Biochemist: The target is a dextranase from Bacillales, and the sequence may be one domain of it.
Target sequence: MFSKQISVKFEAWVRMKNTTPTTARAEIQNYGGSAIYANISNNGVWKYISVSDIMVTNGQIDVGFYVDSPGGTTLHIDDARVTKQ
Starting nanobody, numbered straight along the chain: EVQLVESGGGLVQAGGFLRLSCELRGSTFSSYAMAWFRQAPGKEREFVAGMNSFGIKIEFVKGRFTISRDNAKSTVYLQMSSLKPEDTAIYFCARSRDVYNLDDPDYYRYWGRGTQVTVSS
Every structure here, and every verdict on binding, is computed from a modelled interface; none of it is measured. The first mutation is Asn101 to Gly, in the binder's CDR3, where Asn101 only grazes the target's Tyr37 and Asn39. Is this design worth pursuing for binding?

Structural biologist: Not for binding; it is predicted to be unchanged, so the starting design remains the current lead. Gly101 grazes the same two target residues. The Asn side chain was probably contributing little here, so trimming it costs little.

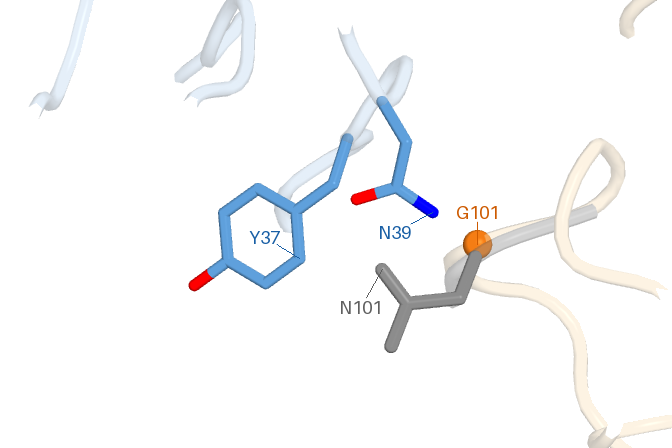
Close-up of Asn101 to Gly near the target's Tyr37 and Asn39, with the old side chain gray, the new one orange and the target residues blue. These views use one predicted model apiece and draw its polar contacts as dashes; only those that persist from model to model count as bonds in the text.

Biochemist: Next is Glu59 to Leu, in CDR2. The backbone of Glu59 hydrogen-bonds with the backbone of the target's Ser50, on a strand. What does this mutation do to target engagement?

Structural biologist: Engagement is probably much weaker, and the lead stands. The model can't place Leu59 reliably, so there are no new contacts to read. The listed bond belongs to the backbone, which Leu also has, so it doesn't explain the loss. Swapping a charged side chain for a greasy one may be what hurts.

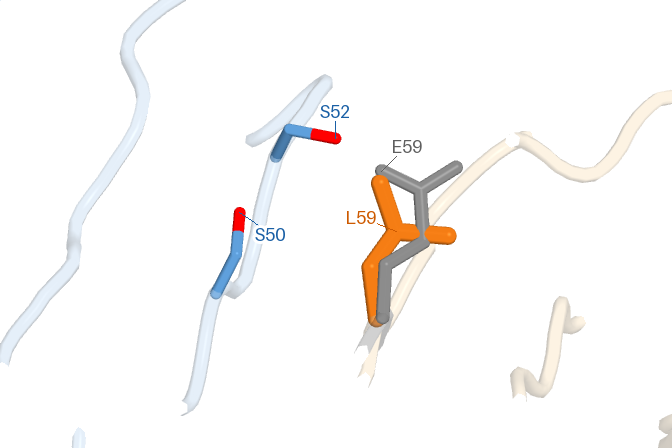
Close-up of Glu59 to Leu, laid onto the earlier design's pose, with the target's Ser50 and Ser52.

Biochemist: Asp103 to Asn, in CDR3. Asp103 packs against the target's Asn39 and hydrogen-bonds to both its side chain and its backbone. Helps, hurts or neutral?

Structural biologist: It helps, by prediction, and this design becomes the current lead. Asn103 keeps the bond to the backbone of Asn39, loses the one to its side chain, and now packs on Ala38 as well. Asn is about the size of Asp and still polar, which probably lets it fill the same role, though the contacts don't show clearly why it should do better.

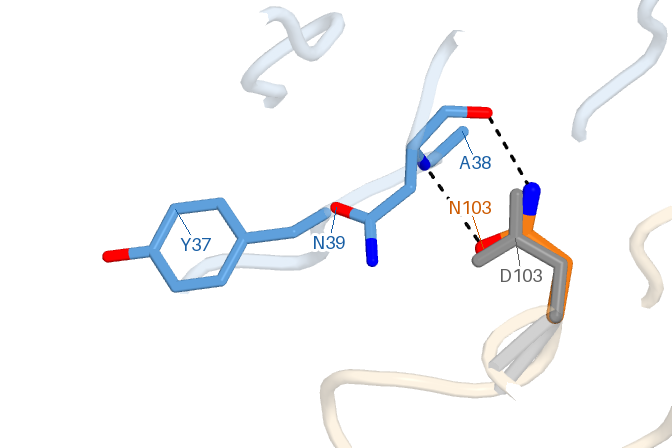
Close-up of Asp103 to Asn with the target's Tyr37, Ala38 and Asn39.

Biochemist: Now two mutations together: Ile58 to Leu in CDR2 and Asn101 to His in CDR3. Ile58 packs on the target's Val51, and Asn101 still just grazes Tyr37 and Asn39. Could the pair give the binder a tighter hold?

Structural biologist: No, a much looser hold is predicted, and the lead is kept. Neither new residue gets a trustworthy placement. Leu is as greasy as Ile and similar in size, so nothing obvious condemns it, and the pair doesn't tell us which mutation is at fault.

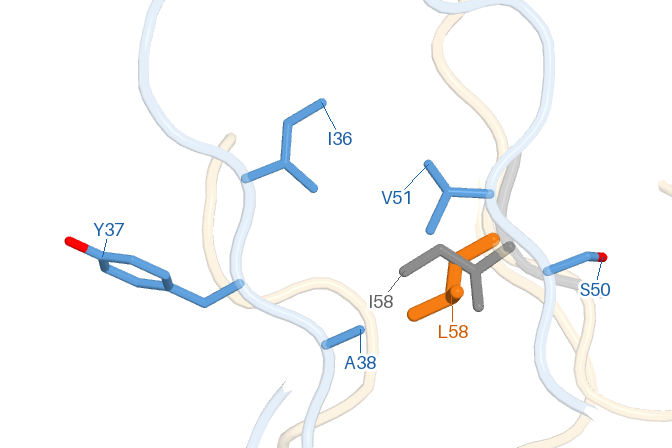
Close-up of Ile58 to Leu with the target's Ile36, Tyr37, Ala38, Ser50 and Val51.

Biochemist: Ile58 to Leu comes back, this time with Phe54 to Asn, also in CDR2. Phe54 lightly touches the target's Ser34, in a loop, and Ile58 sits on Val51 as before. True or false: this pair would cost the binder some of its binding?

Structural biologist: False; it is predicted to gain binding, and both mutations carry forward. Asn54 has no lasting contact with the target, while Leu58 packs on Ala38 instead of Val51. Elsewhere, the binder's Asn101 picks up a hydrogen bond to the target's Asn39. Losing Phe54 probably costs little because it was hardly engaged, but the gain can't be assigned to either mutation.

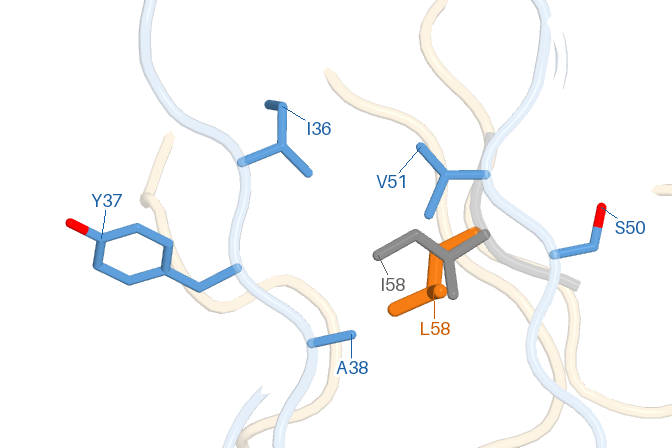
Close-up of Ile58 to Leu with the target's Ile36, Tyr37, Ala38, Ser50 and Val51.

Biochemist: Asn101 to Arg. In the current lead, Asn101 packs on the target's Tyr37 and hydrogen-bonds to Asn39. How does the new design compare with the lead?

Structural biologist: It is expected to bind worse, so the lead holds its place. The whole pose changes. Arg101 forms salt bridges with the target's Glu27 and Asp62, hydrogen-bonds to Gln29 and to the backbone of Glu27, and packs on Gly64. A long, positively charged side chain is probably drawn to those acids, away from the surface the lead uses.

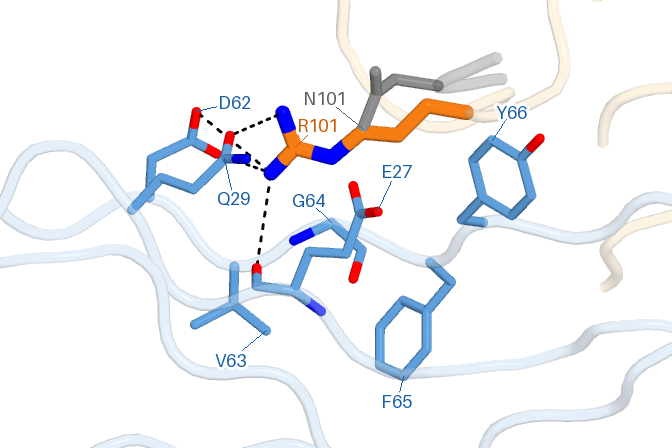
Close-up of Asn101 to Arg, with the old binder laid onto the new pose and the target's Glu27, Gln29, Asp62, Val63, Gly64, Phe65 and Tyr66.

Biochemist: Two neighbours in CDR3: Tyr100 to Gly and Asn101 to His. Tyr100 packs on the target's Ala35 and Tyr37 and shares a backbone-to-backbone hydrogen bond with Tyr37. Asn101 has the contacts you just described in the lead. Is this one worth pursuing?

Structural biologist: Yes, it is predicted to bind better, and it becomes the current lead. Gly100 keeps the backbone bond to Tyr37 but gives up the packing. His101 still packs on Tyr37 and loses the bond to Asn39. The surviving backbone bond needs no side chain, which may be why Tyr100 can be spared. The contacts don't explain the gain itself, and the two mutations aren't separated.

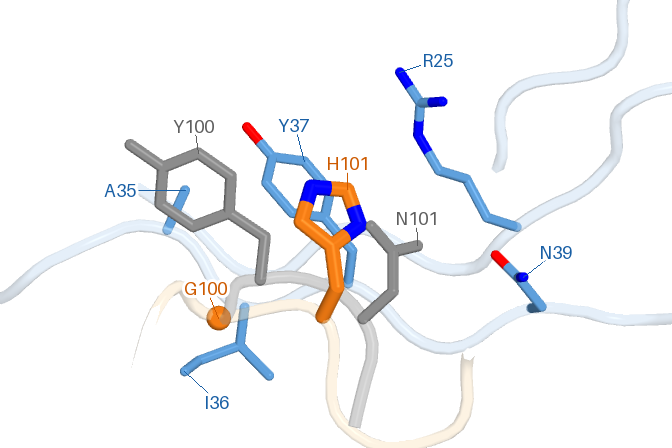
Close-up of Tyr100 to Gly and Asn101 to His with the target's Arg25, Ala35, Ile36, Tyr37 and Asn39.

Biochemist: Ser31 to Gly, in CDR1, with Asn103 back to Asp. Ser31 has no steady contact with the target. Asn103 packs on Ala38 and Asn39 and bonds to the backbone of Asn39. What is the likely consequence?

Structural biologist: Probably much weaker engagement, so neither mutation is kept. Yet Asp103 holds all of Asn103's contacts and adds a hydrogen bond to the side chain of Asn39. What disappears is next door: the binder's Leu102 no longer packs on the target's Ile36 or makes its backbone bond with Tyr37. The contacts alone don't account for so large a drop.

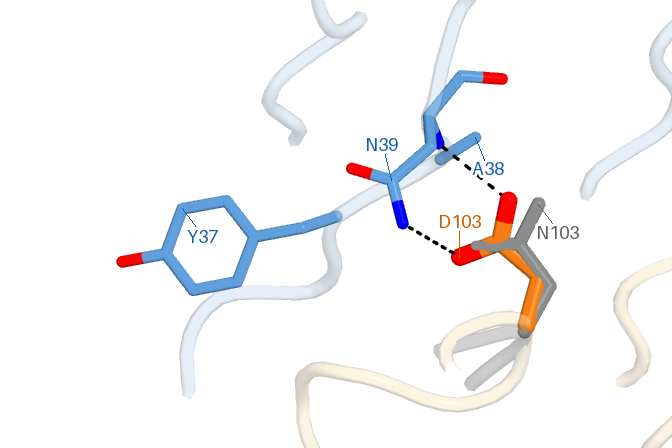
Close-up of Asn103 to Asp with the target's Tyr37, Ala38 and Asn39.

Biochemist: Lys57 to Met in CDR2, along with Gly100 to Arg in CDR3. Lys57 forms a salt bridge with the target's Asp53 and a backbone hydrogen bond with Ser52. Gly100 has its backbone bond with Tyr37. How do you rate the pair?

Structural biologist: It hurts, and badly, according to the model; the lead stays. Neither Met57 nor Arg100 is placed with any confidence. Met carries no charge, so it can't replace the salt bridge to Asp53, and that probably contributes. Arg100 also puts a large, charged side chain where there was none, so the blame may be shared.

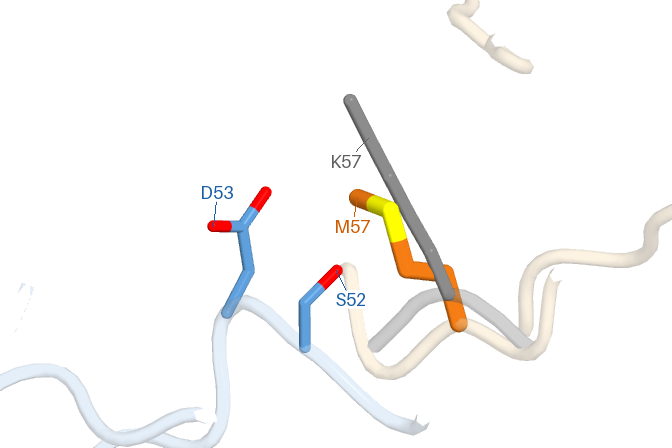
Close-up of Lys57 to Met, laid onto the earlier design's pose, with the target's Ser52 and Asp53.

Biochemist: Leu102 to Ile and Asn103 to Gln, side by side in CDR3. Leu102 packs on the target's Ile36 and has a backbone bond with Tyr37, and Asn103 works against Ala38 and Asn39. Could these give a tighter hold?

Structural biologist: No, the predicted hold is far looser, and the lead is unchanged. The model settles on no dependable position for either residue. Gln has the same amide group as Asn on a longer side chain, so it may fit poorly in that spot, but the change at Leu102 could matter just as much.

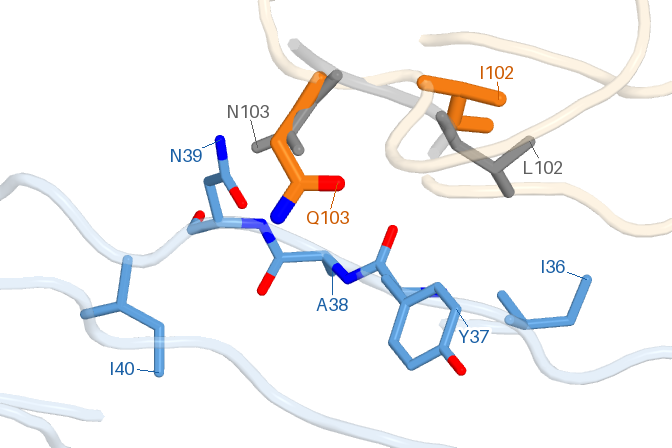
Close-up of Asn103 to Gln and Leu102 to Ile, laid onto the earlier design's pose, with the target's Ile36, Tyr37, Ala38, Asn39 and Ile40.

Biochemist: Asn52 to Ile and Ile56 to Tyr, both in CDR2. Asn52 brushes the target's Ile36, while Ile56 packs on Ile36 and Ile54. True or false: this pair would cost the binder some of its binding?

Structural biologist: True, a large loss is predicted, and the lead remains. Neither new side chain can be located reliably. Tyr is bulkier than Ile and carries a polar hydroxyl, so it may suit the greasy Ile36 and Ile54 less well, though Asn52 to Ile isn't cleared by this result.

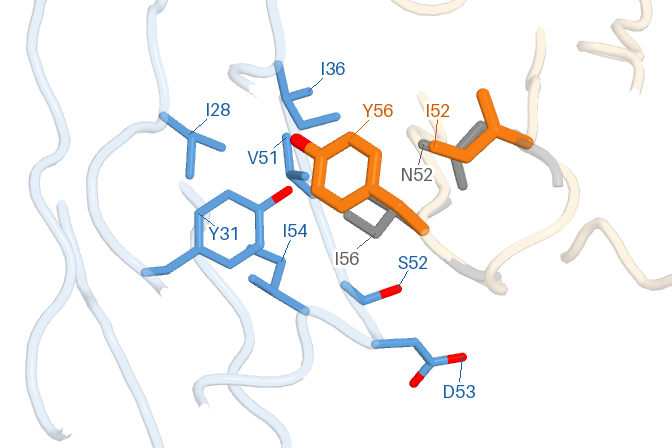
Close-up of Ile56 to Tyr and Asn52 to Ile, laid onto the earlier design's pose, with the target's Ile28, Tyr31, Ile36, Val51, Ser52, Asp53 and Ile54.

Biochemist: Ile56 to Lys with Lys57 to Ser. That touches the same greasy contact with Ile36 and Ile54, plus the salt bridge to Asp53 and the backbone bond with Ser52. How does this design compare with the lead?

Structural biologist: It is expected to bind far worse, and the lead stays put. No believable arrangement emerges for Lys56 or Ser57. A charge now faces two isoleucines, and the charge that paired with Asp53 is gone. Either change could plausibly do harm, and the design doesn't separate them.

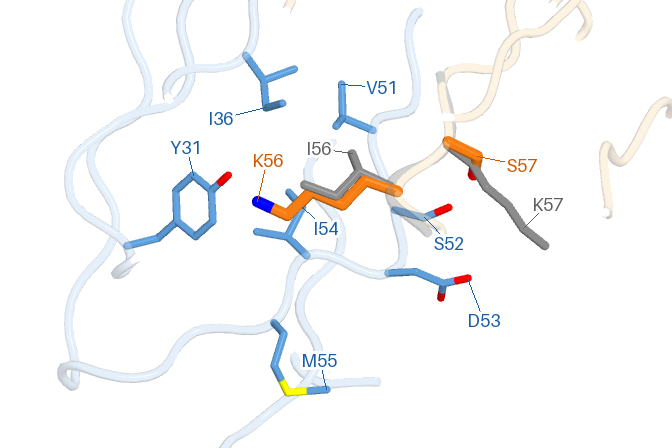
Close-up of Ile56 to Lys and Lys57 to Ser, laid onto the earlier design's pose, with the target's Tyr31, Ile36, Val51, Ser52, Asp53, Ile54 and Met55.

Biochemist: Asn52 to Leu, on its own. Asn52 still only brushes the target's Ile36. Worth pursuing for binding?

Structural biologist: Not for binding; the prediction is no real change, and the lead is retained. Leu52 brushes Ile36 just as lightly. Leu102 loses its contacts with Ile36 and Tyr37, as it did alongside Ser31 to Gly, but here without a penalty. Position 52 is probably too lightly engaged for this swap to matter.

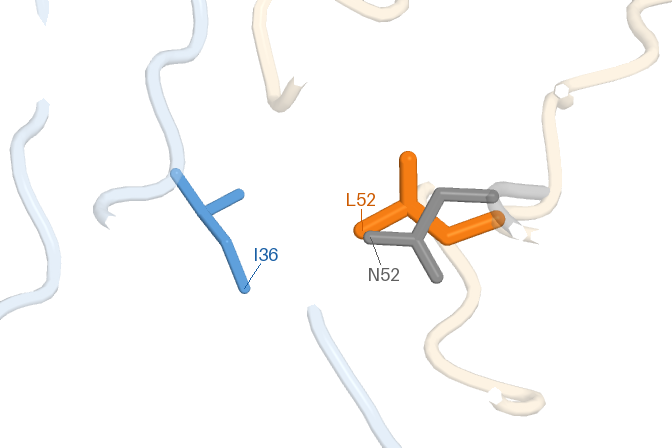
Close-up of Asn52 to Leu with the target's Ile36.

Biochemist: Glu59 to Ala in CDR2 and Leu102 to Tyr in CDR3. Glu59 has its backbone bond with Ser50, and Leu102 its packing on Ile36 and backbone bond with Tyr37. What follows for engagement?

Structural biologist: Probably much weaker engagement, with no change of lead. Both new residues lack a credible placement. Ala59 removes the acid, as Leu59 did, so the result fits a need for Glu there, but the larger Tyr102 may be to blame too.

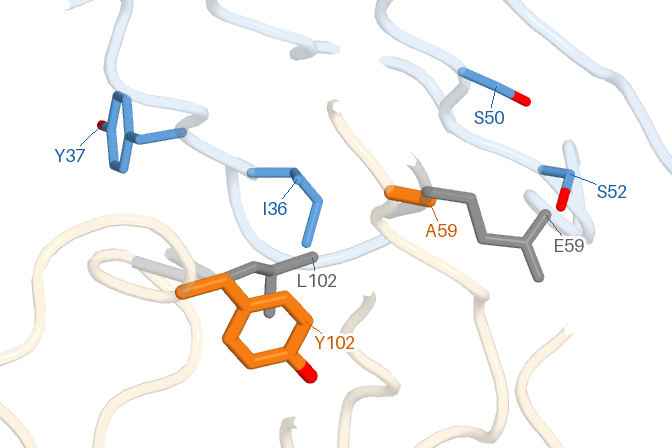
Close-up of Glu59 to Ala and Leu102 to Tyr, laid onto the earlier design's pose, with the target's Ile36, Tyr37, Ser50 and Ser52.

Biochemist: Asn103 to Asp again, now with Arg109 to Gly, also in CDR3. Asn103 has its usual contacts with Ala38 and Asn39; Arg109 has no steady contact with the target. Helps, hurts or neutral?

Structural biologist: It helps, the model predicts, and the design becomes the current lead. Asp103 keeps Asn103's contacts and adds the hydrogen bond to the side chain of Asn39. In the framework, Phe60 now packs on the target's Lys47, and Lys62 forms a salt bridge with Glu11. Leu102 again loses its contacts. The extra polar and charged contacts may outweigh that, but credit can't be split between the two mutations.

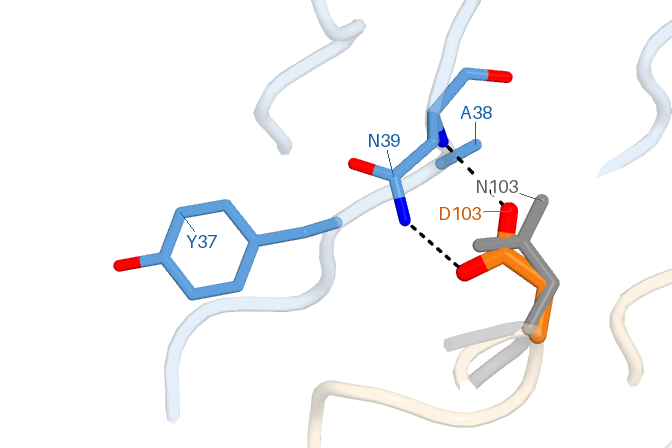
Close-up of Asn103 to Asp with the target's Tyr37, Ala38 and Asn39.

Biochemist: Glu59 to Tyr in CDR2 and Val99 to Tyr in CDR3. Glu59 bonds through its backbone to Ser50, and Val99 lightly touches the target's Ser34 and Ile36. Could this give a tighter hold?

Structural biologist: No, a much looser hold is predicted, so the lead is untouched. The binder settles in a different pose, where the backbone of Tyr59 bonds with Phe65 and Val67 of the target and Tyr99 has no steady contact. Two bulky aromatic side chains may not fit the original arrangement, but we can't say which one upsets it.

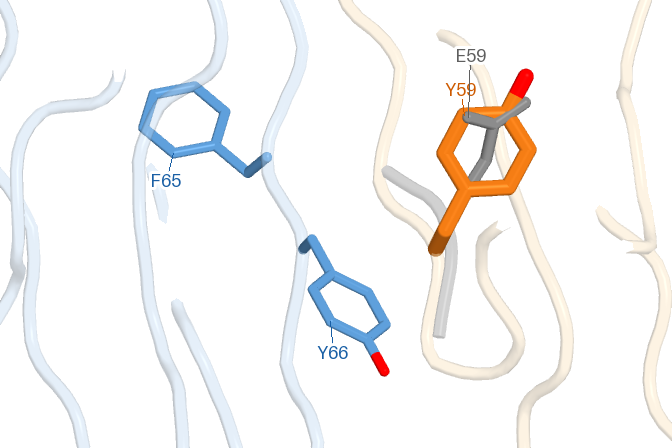
Close-up of Glu59 to Tyr, with the old binder laid onto the new pose and the target's Phe65 and Tyr66.

Biochemist: Ile56 to Gln and Glu59 to Asp, both in CDR2. In this lead, Ile56 packs on the target's Tyr31, Ile36 and Ile54, and Glu59 keeps its bond with Ser50. True or false: the pair would cost some binding?

Structural biologist: True, much of the binding is predicted to be lost, and the lead survives. Neither Gln56 nor Asp59 is placed convincingly. Gln is polar where Ile met a mostly greasy patch, a likely handicap. Asp keeps the charge of Glu on a shorter side chain, so if it shares the blame, charge alone isn't enough at 59.

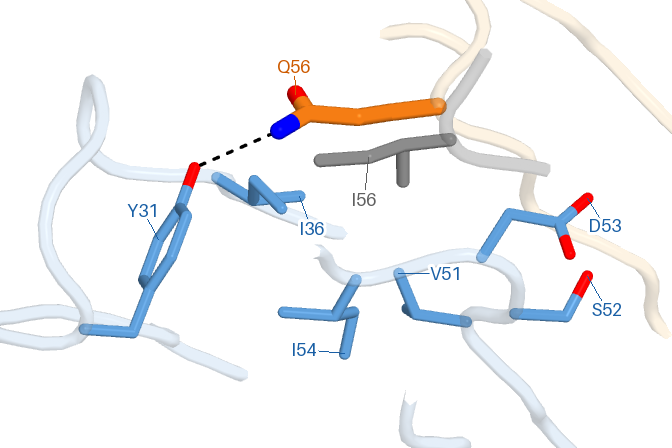
Close-up of Ile56 to Gln with the target's Tyr31, Ile36, Val51, Ser52, Asp53 and Ile54.

Biochemist: So which design finishes as the best?

Structural biologist: The one that brought in Asp103 and Gly109. Compared with the start, it carries Phe54 to Asn, Ile58 to Leu, Tyr100 to Gly, Asn101 to His and Arg109 to Gly; position 103 has returned to its original Asp. It is predicted to bind far better than the starting design.
Final sequence: EVQLVESGGGLVQAGGFLRLSCELRGSTFSSYAMAWFRQAPGKEREFVAGMNSNGIKLEFVKGRFTISRDNAKSTVYLQMSSLKPEDTAIYFCARSRDVGHLDDPDYYGYWGRGTQVTVSS

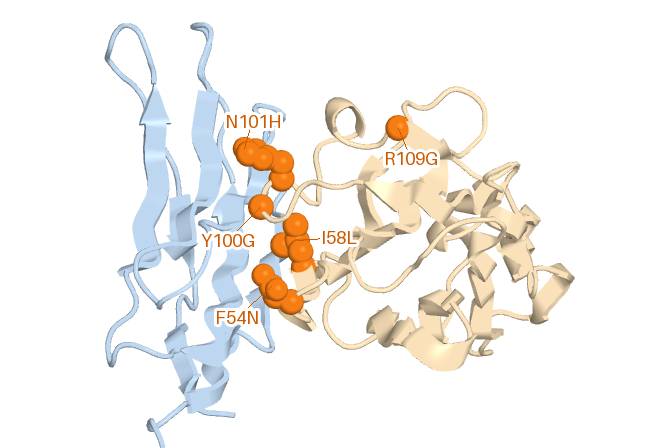
The whole final complex, with the target pale blue, the binder pale orange and the side chains that differ from the start shown as orange spheres.

Biochemist: What does this target want from a binder?

Structural biologist: The predictions favor a CDR2 that lies along the target's strands with its key residues intact. Position 56 wants a greasy Ile against Tyr31, Ile36 and Ile54; Tyr, Lys and Gln all fail there, though always with a partner mutation. Position 57 wants Lys, for Asp53; Met and Ser fail, also in pairs. Position 58 accepts Leu in the best design. Position 59 favors Glu most clearly: Leu fails alone, and Ala, Tyr and Asp fail in company, for reasons the contacts don't reveal.

Biochemist: And CDR3?

Structural biologist: At 103, a short polar side chain, Asp or Asn, suits Ala38 and Asn39, while Gln appears only in a failed pair. At 100, Gly is enough to keep the backbone bond with Tyr37. At 101, His works beside Gly100, but avoid Arg, which by itself shifts the pose toward Glu27 and Asp62. Leu102 is best left alone, since Ile and Tyr occur only in failures, though its own contacts come and go. In the framework, Phe60 on Lys47 and Ile49, and Lys62 with Glu11, Trp13 and Tyr48, look worth keeping, though neither was varied. Lightly engaged positions such as 52 leave more freedom, at least for Leu.